Interviewer: What is the target?

Designer: It is a YbaK/aminoacyl-tRNA synthetase-associated domain-containing protein from Streptomyces, possibly just one domain of it. The site spans strands, loops and a helix, mixing hydrophobic side chains with several arginines.

Interviewer: The target sequence is MRGHPASEAAKCIVLRVKVDRRTTRHVLAVVPGDRRVDLAAVRALFAARYAGFSDPETAERLARAAPGTVLPFSFDPGLELVADPDVVARPRLYFNAARLDRSLLISGADYERLAKPRIERIAAPAPG

The starting design, a 64-residue minibinder, is MSEFEIHIDILKYLLKNNDKEDMKIVLSLLKQLEESYKKDSSHKLTESEEKQFQELRKEILEKI

Modelled complex:
């Protein structure tokens, strides 16, 4: 354990969403650290043919960080930022800052003000 | 791109894309990064890197 519950961590994952034969969108999905991304919900949200994880090279280029170290901010207009409501509802939200052993703390509300994510239910229910 | 360059880029992005009411939040993130680097034995900030943090702090404070 890294000194805070996984439920208070922001897990950031770059998704590839193929809407149709000619349209592919990239999404920076932000979910609580103890939850998985609900790929079926993401696919439905975009009315897409496919939603899955981006390859590591694309994720690193768009998010400017290695997988597992992605920050919950998008610097690229081609990378759409989508956060689960449970992330922005957290009083305490931790996220990695480009390194697995470097965490920053912000409230979910302050995160929402700074990052301005699209809010959608994209986290799968917690296990158990 | 180095870890430090990513931190500077995110702070510059937040400074540019948020209004003065939110600059206290940006300042809090900067202070946390500065504290993290002070504790980081694997990466000692150079004089140039410390000046970059100081310049960003000054810009943020000017907007508050």
């Amino acid at each position: 354990m890294r000194g805070h519950p996984a439920s208070e961590a922001a897990k950031c994952i770059v998704l590839r969403v193929k809407v149709d034969r000619r349209t592919t969108r990239h999404v920076l999905a932000v979910v609580p650290g103890d939850r998985r991304v609900d790929l079926a919900a993401v696919r439905a949200l975009f009315a897409a043919r496919y939603a899955g994880f981006s390859d590591p090279e694309t994720a690193e280029r768009l998010a400017r960080a290695a997988p597992g170290t992605v920050l919950p901010f998008s610097f690229d207009p081609g990378l759409e930022l989508v956060a689960d409501p449970d992330v922005v509802a957290r009083p305490r939200l931790y996220f990695n800052a480009a390194r697995l052993d470097r965490s920053l703390l912000i409230s979910g509300a302050d995160y929402e003000r700074l990052a301005k994510p699209r809010i959608e239910r994209i986290a799968a229910p917690a296990p158990g | 791109m180095s870890e430090f360059e990513i931190h500077i880029d995110i702070l510059k992005y937040l400074l540019k894309n948020n209004d003065k009411e939110d600059m206290k939040i940006v300042l809090s993130l900067l202070k946390q990064l500065e504290e993290s680097y002070k504790k980081d034995s694997s990466h000692k900030l150079t004089e140039s890197e410390e000046k970059q943090f100081q310049e960003l702090r000054k810009e943020i404070l000017e907007k508050i």

How do we judge its mutants?

Designer: Each is compared with the template, the best design so far. All structures and binding changes come from a model's predictions, not from measurements.

Interviewer: What does L29F+Q32E do?

Designer: Predicted affinity falls, so the template stays. In the binder's second helix, F29 reaches beyond target L104 to F73, F95 and L114, while E32 keeps the hydrogen bond to the target's L105 backbone. Binder I25 loses target I106, so the ring may displace its neighbours, but the contacts give no clear cause.

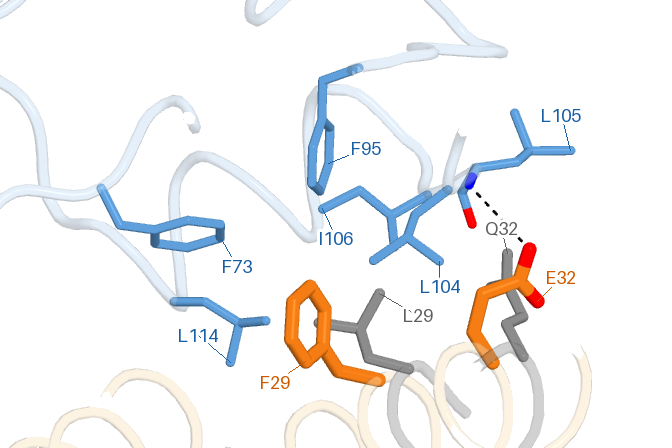
L29F+Q32E near target F73, F95, L104 and L105, with old side chains gray, new ones orange and target residues blue. Only one of the repeated predictions is pictured each time, with dashes for its possible hydrogen bonds; some don't hold up in repeat predictions, and the text doesn't count them.

Interviewer: And H7Y+L33V?

Designer: This mutant comes out ahead in the prediction and becomes the template. On the first helix, H7 meets target A97 and R102; the larger Y7 lies against L71, R102 and L104 and hydrogen-bonds to N96. V33 retains the contact with target L104. Fuller hydrophobic coverage may help, though neither mutation can be credited alone.

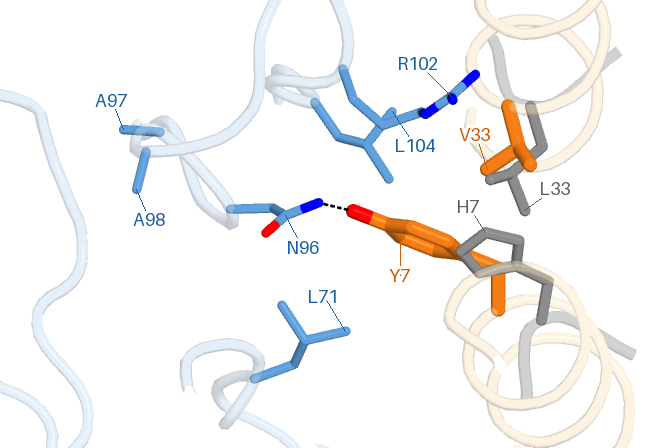
H7Y+L33V with target L71, N96, A97, R102 and L104.

Interviewer: How about I6T+I25M?

Designer: Predicted affinity hardly moves, and the template is unchanged. T6 adds hydrogen bonds to the target backbone at R64 and A66, while M25 trades target I106 for R113. New hydrogen bonds need not pay, since both partners give up water to form them.

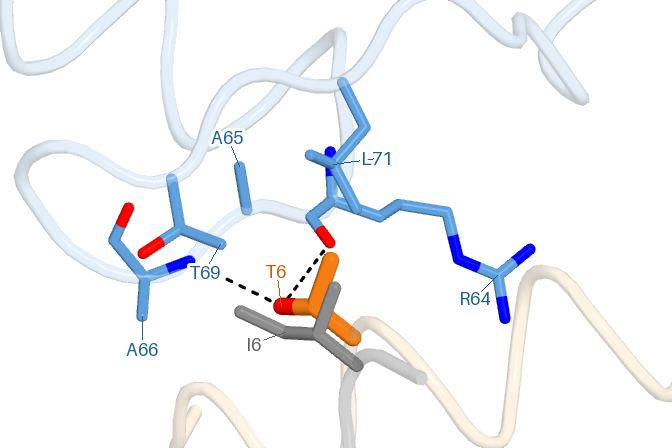
I6T beside target R64, A65 and A66.

Interviewer: What happens with Y7L+N17Q?

Designer: It is predicted to bind about as tightly, so it isn't adopted. L7 rests on target A97 and A98, giving up tyrosine's contacts and its bond to N96. Binder residue 17 only grazes target K116 either way. The tyrosine's particular interactions appear replaceable.

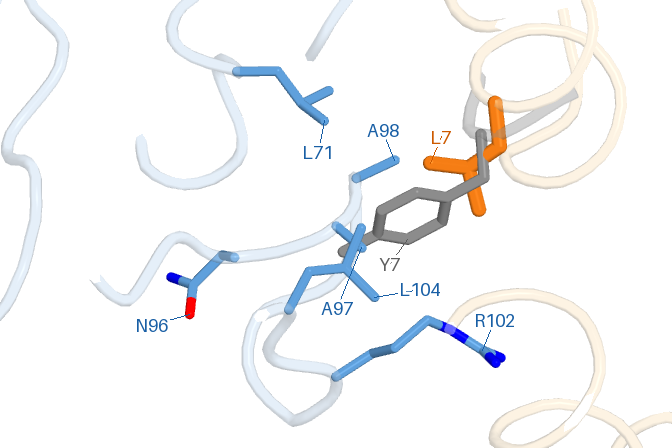
Y7L among target L71, N96, A97 and A98.

Interviewer: And I10N+N18A?

Designer: The prediction is level, and the template stands. In the first helix, N10 keeps target L71 and F75 but loses F73. In the following loop, A18 gives up hydrogen bonds to target L114 and K116. Binder D19 gains a salt bridge with K116, which may compensate.

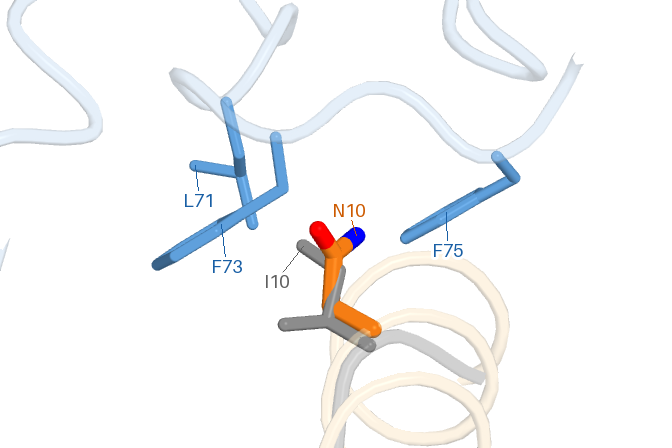
I10N facing target L71, F73 and F75.

Interviewer: What about D9N+Y13F?

Designer: This is expected to be a stronger binder, and it is the new template. On the first helix, N9 draws back from target F75, while F13 stays against it. Binder I6 shifts onto target T69 and L71. Removing a charge and a hydroxyl beside an aromatic ring may make burial easier, but their effects aren't separated.

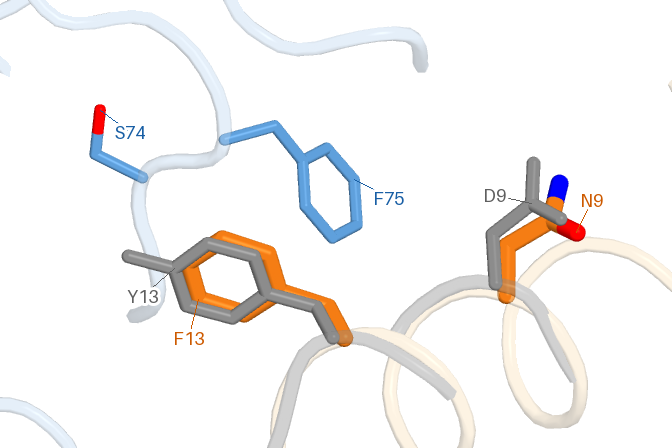
D9N+Y13F beside target S74 and F75.

Interviewer: How does I10A+Y37Q fare?

Designer: It comes out behind in the prediction and is dropped. A10 retains target F75 but cannot reach L71 or F73. Q37, in the second helix, loses tyrosine's contact with target R102, and binder E3 loses its salt bridge to that arginine. Either region could account for the decline.

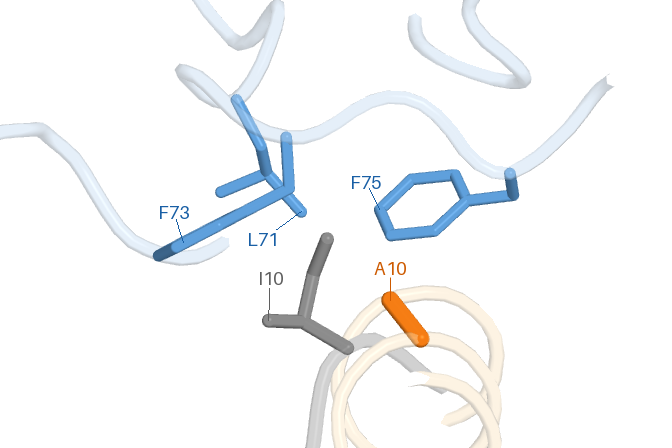
I10A opposite target L71, F73 and F75.

Interviewer: And I10M+N18S?

Designer: Predicted affinity rises, and both mutations enter the template. M10 keeps target L71, F73 and F75 and also reaches F95; its long, flexible side chain plausibly suits this aromatic pocket. S18 loses asparagine's hydrogen bonds, while binder D19 pairs with target K116. Alanine at 18 accompanies a similar exchange without a gain, which points toward methionine without isolating it.

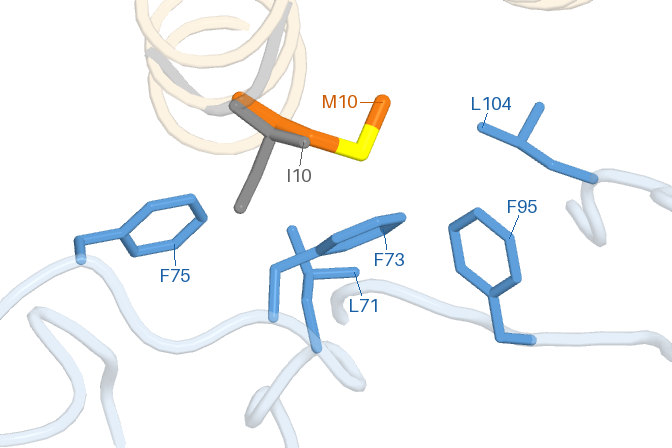
I10M among target L71, F73, F75 and F95.

Interviewer: What does D22Y+V26F give?

Designer: It is predicted to bind far more weakly, so the template holds. Y22, in the loop before the second helix, touches target R113 and L114 but cannot form aspartate's salt bridge to R113. F26 presses on L114, which valine only skims. Lost charge pairing, crowding or both could be responsible.

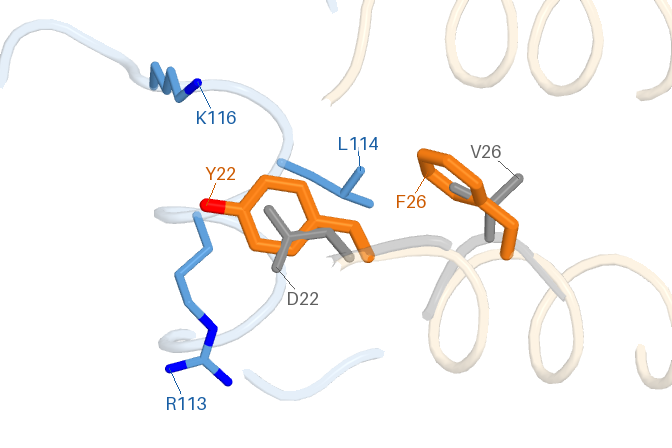
D22Y+V26F near target R113, L114 and K116.

Interviewer: And Q32W+D40N?

Designer: The pair is predicted to destabilize the complex and is set aside. W32 lies against target L104 and L105 but loses the hydrogen bond to the L105 backbone. N40, in the loop after the second helix, forfeits salt bridges to target R99 and R102. Added hydrophobic surface seems a poor exchange for those polar links.

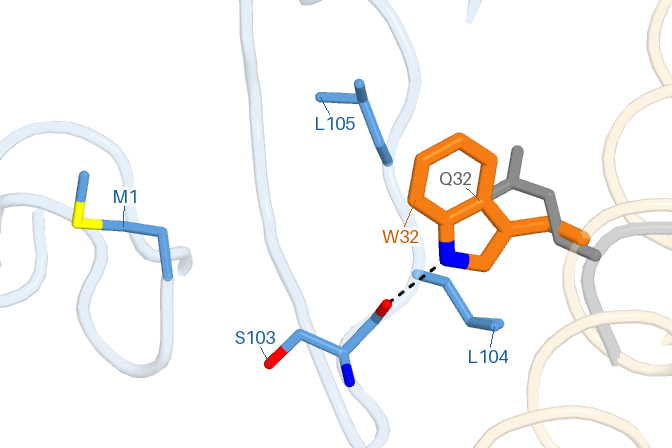
Q32W beside target S103, L104 and L105.

Interviewer: What of F13I+I25V?

Designer: There is no real change in predicted affinity, and we keep the template. I13 still meets target F75, and V25 still meets target I106, D110 and L114. Smaller hydrophobic side chains apparently suffice at both positions.

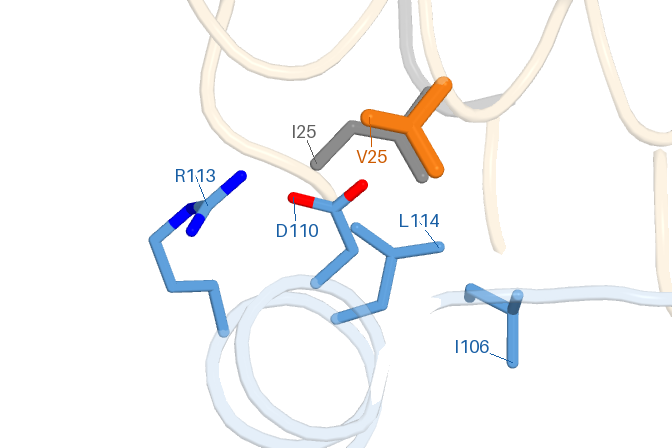
I25V against target I106, D110 and L114.

Interviewer: How does M10Y+K16V turn out?

Designer: Predicted affinity falls sharply, and neither mutation is kept. Y10 touches the same target residues as methionine, and binder residue 16 has no lasting contact before or after. However, binder I6 loses target A97, and binder L29 loses L104. The rigid ring may wedge the surfaces apart.

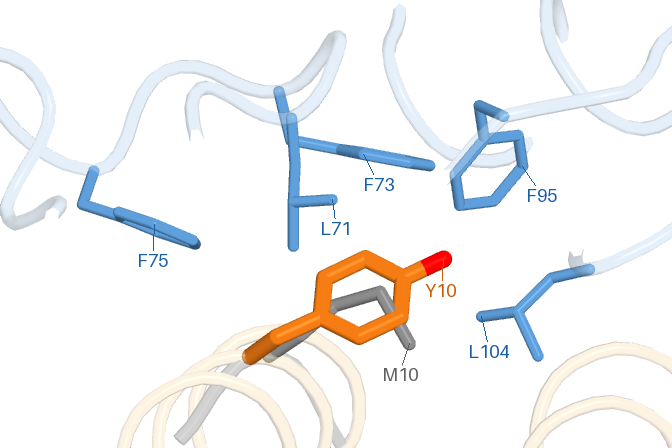
M10Y among target L71, F73, F75 and F95.

Interviewer: And Y7F+S48D?

Designer: It comes out even in the prediction, leaving the template in place. F7 stays against target A97 and L104 but lacks tyrosine's hydrogen bonds to the A97 and R102 backbone. Binder residue 48, in the third helix, is off the interface. The hydroxyl looks dispensable.

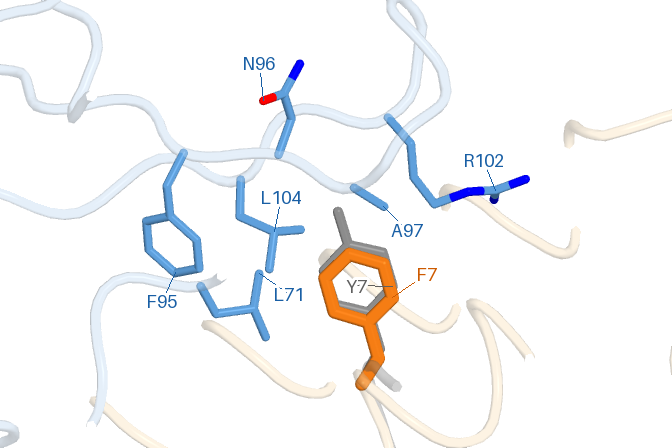
Y7F near target A97, R102 and L104.

Interviewer: What about Y37D+D40E?

Designer: This one is expected to be a weaker binder and is not carried forward. D37 only brushes target R102, where tyrosine lies against it. E40 loses aspartate's salt bridges to target R99 and R102 and sits near the target's negative D101. Acidic groups evidently need precise placement, even beside arginines.

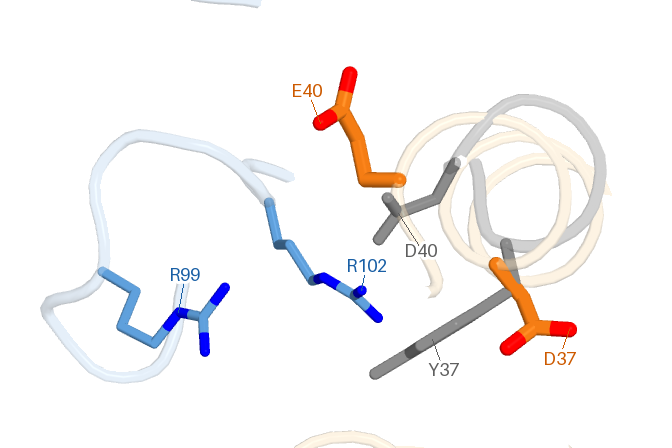
Y37D+D40E beside target R99 and R102.

Interviewer: And L14N+V26Y?

Designer: It falls far behind in the prediction, so the template remains. L14, on the first helix, spans target F73 and L114; polar N14 keeps only F73. Y26 moves onto L114, and binder D19 loses its salt bridge to target K116. Both mutants with a ring at 26 suffer heavily, suggesting limited room, though each carries another plausible cause.

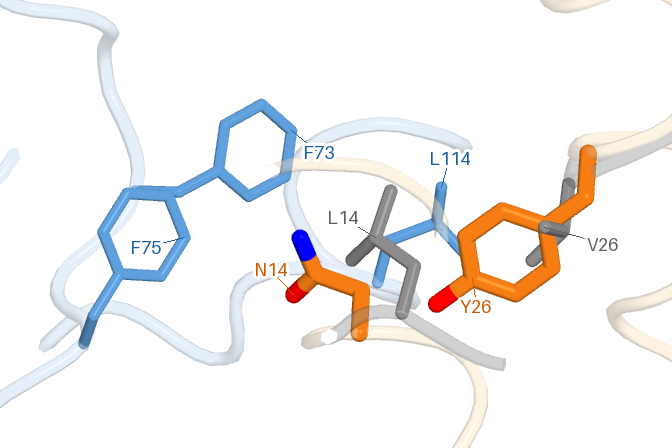
L14N+V26Y near target F73, F75 and L114.

Interviewer: What does S18Q+I25Q do?

Designer: The mutant is predicted to bind more weakly and is discarded. Q18 hydrogen-bonds to the target's L114 backbone and Q25 to target D110. But residue 25 loses target I106, binder L14 loses L114, and the bridge from binder D19 to K116 goes. The new bonds seemingly fail to repay those losses.

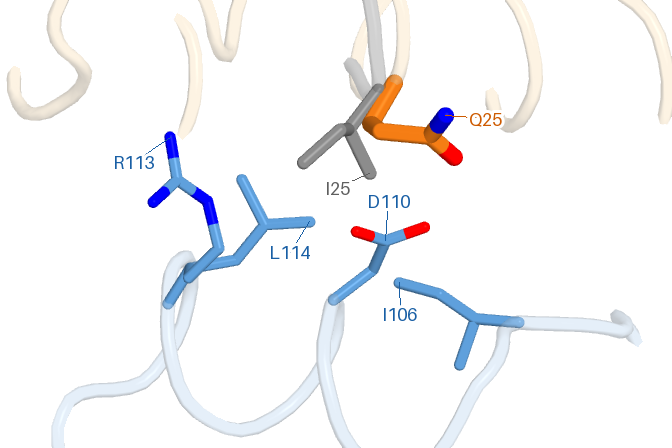
I25Q beside target I106, D110 and L114.

Interviewer: How about M1W+M10Y?

Designer: It is predicted to destabilize the complex severely, and the template stays. W1, at the binder's tip, gains contact with target E60, R64 and A65. Y10 again matches methionine's contacts, while binder I6 loses target L71 and A97. A large drop with two different partner mutations makes tyrosine at 10 the likely cause.

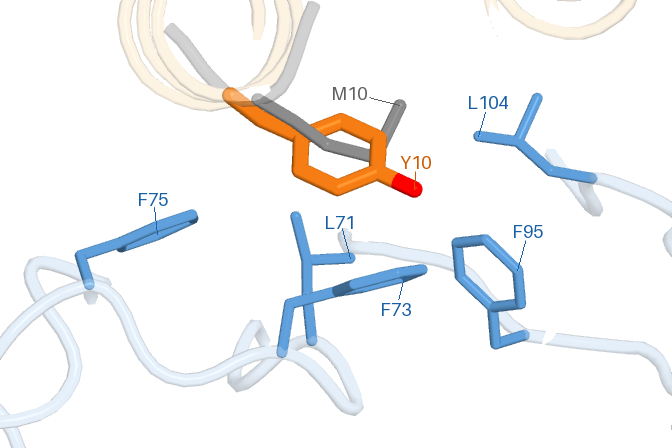
M10Y with target L71, F73, F75, F95 and L104.

Interviewer: And E3R+F13L?

Designer: Predicted affinity drops, so this isn't kept. Early in the first helix, E3 forms a salt bridge with target R102 and a hydrogen bond to the R99 backbone. R3 loses both and brings positive charge near R99. L13 still touches target F75, making the charge reversal the likelier explanation.

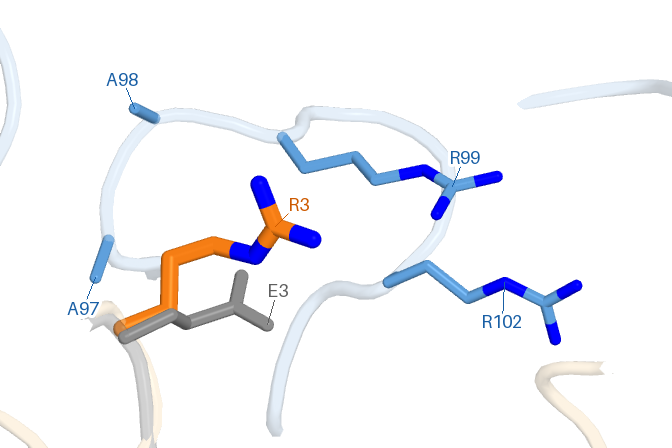
E3R near target A97, A98, R99 and R102.

Interviewer: Which design is best overall?

Designer: It is the template carrying H7Y+D9N+I10M+Y13F+N18S+L33V, predicted to bind far more tightly than the start, with a confidently modelled interface.

Its sequence is MSEFEIYINMLKFLLKNSDKEDMKIVLSLLKQVEESYKKDSSHKLTESEEKQFQELRKEILEKI

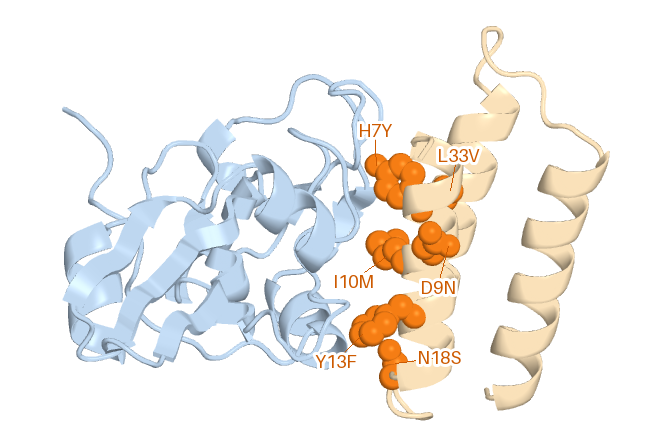
The final complex, with the target pale blue, the binder pale orange and side chains that differ from the start as orange spheres.

Interviewer: So what does this target want from a binder?

Designer: The predictions favor a hydrophobic centre with carefully placed acids around it. Binder position 10 does best with a flexible methionine among target L71, F73, F75 and F95. Binder L14, I25, L29 and V33 extend that surface over target L114, I106 and L104. Positions 7 and 13 accept aromatic or aliphatic side chains, and valine serves at 25.

Around this centre, they favor binder E3 and D40 by target R99 and R102, Y37 against R102, D22 paired with R113, and Q32 bonded to the L105 backbone.

They disfavor tyrosine at binder position 10 most clearly. Rings at 26 or 29, polar residues at 14 or 25, and positive charge at 3 also look risky, though that evidence comes from paired mutations. Extra contacts and hydrogen bonds offer little predicted benefit when existing packing or charge pairs are lost.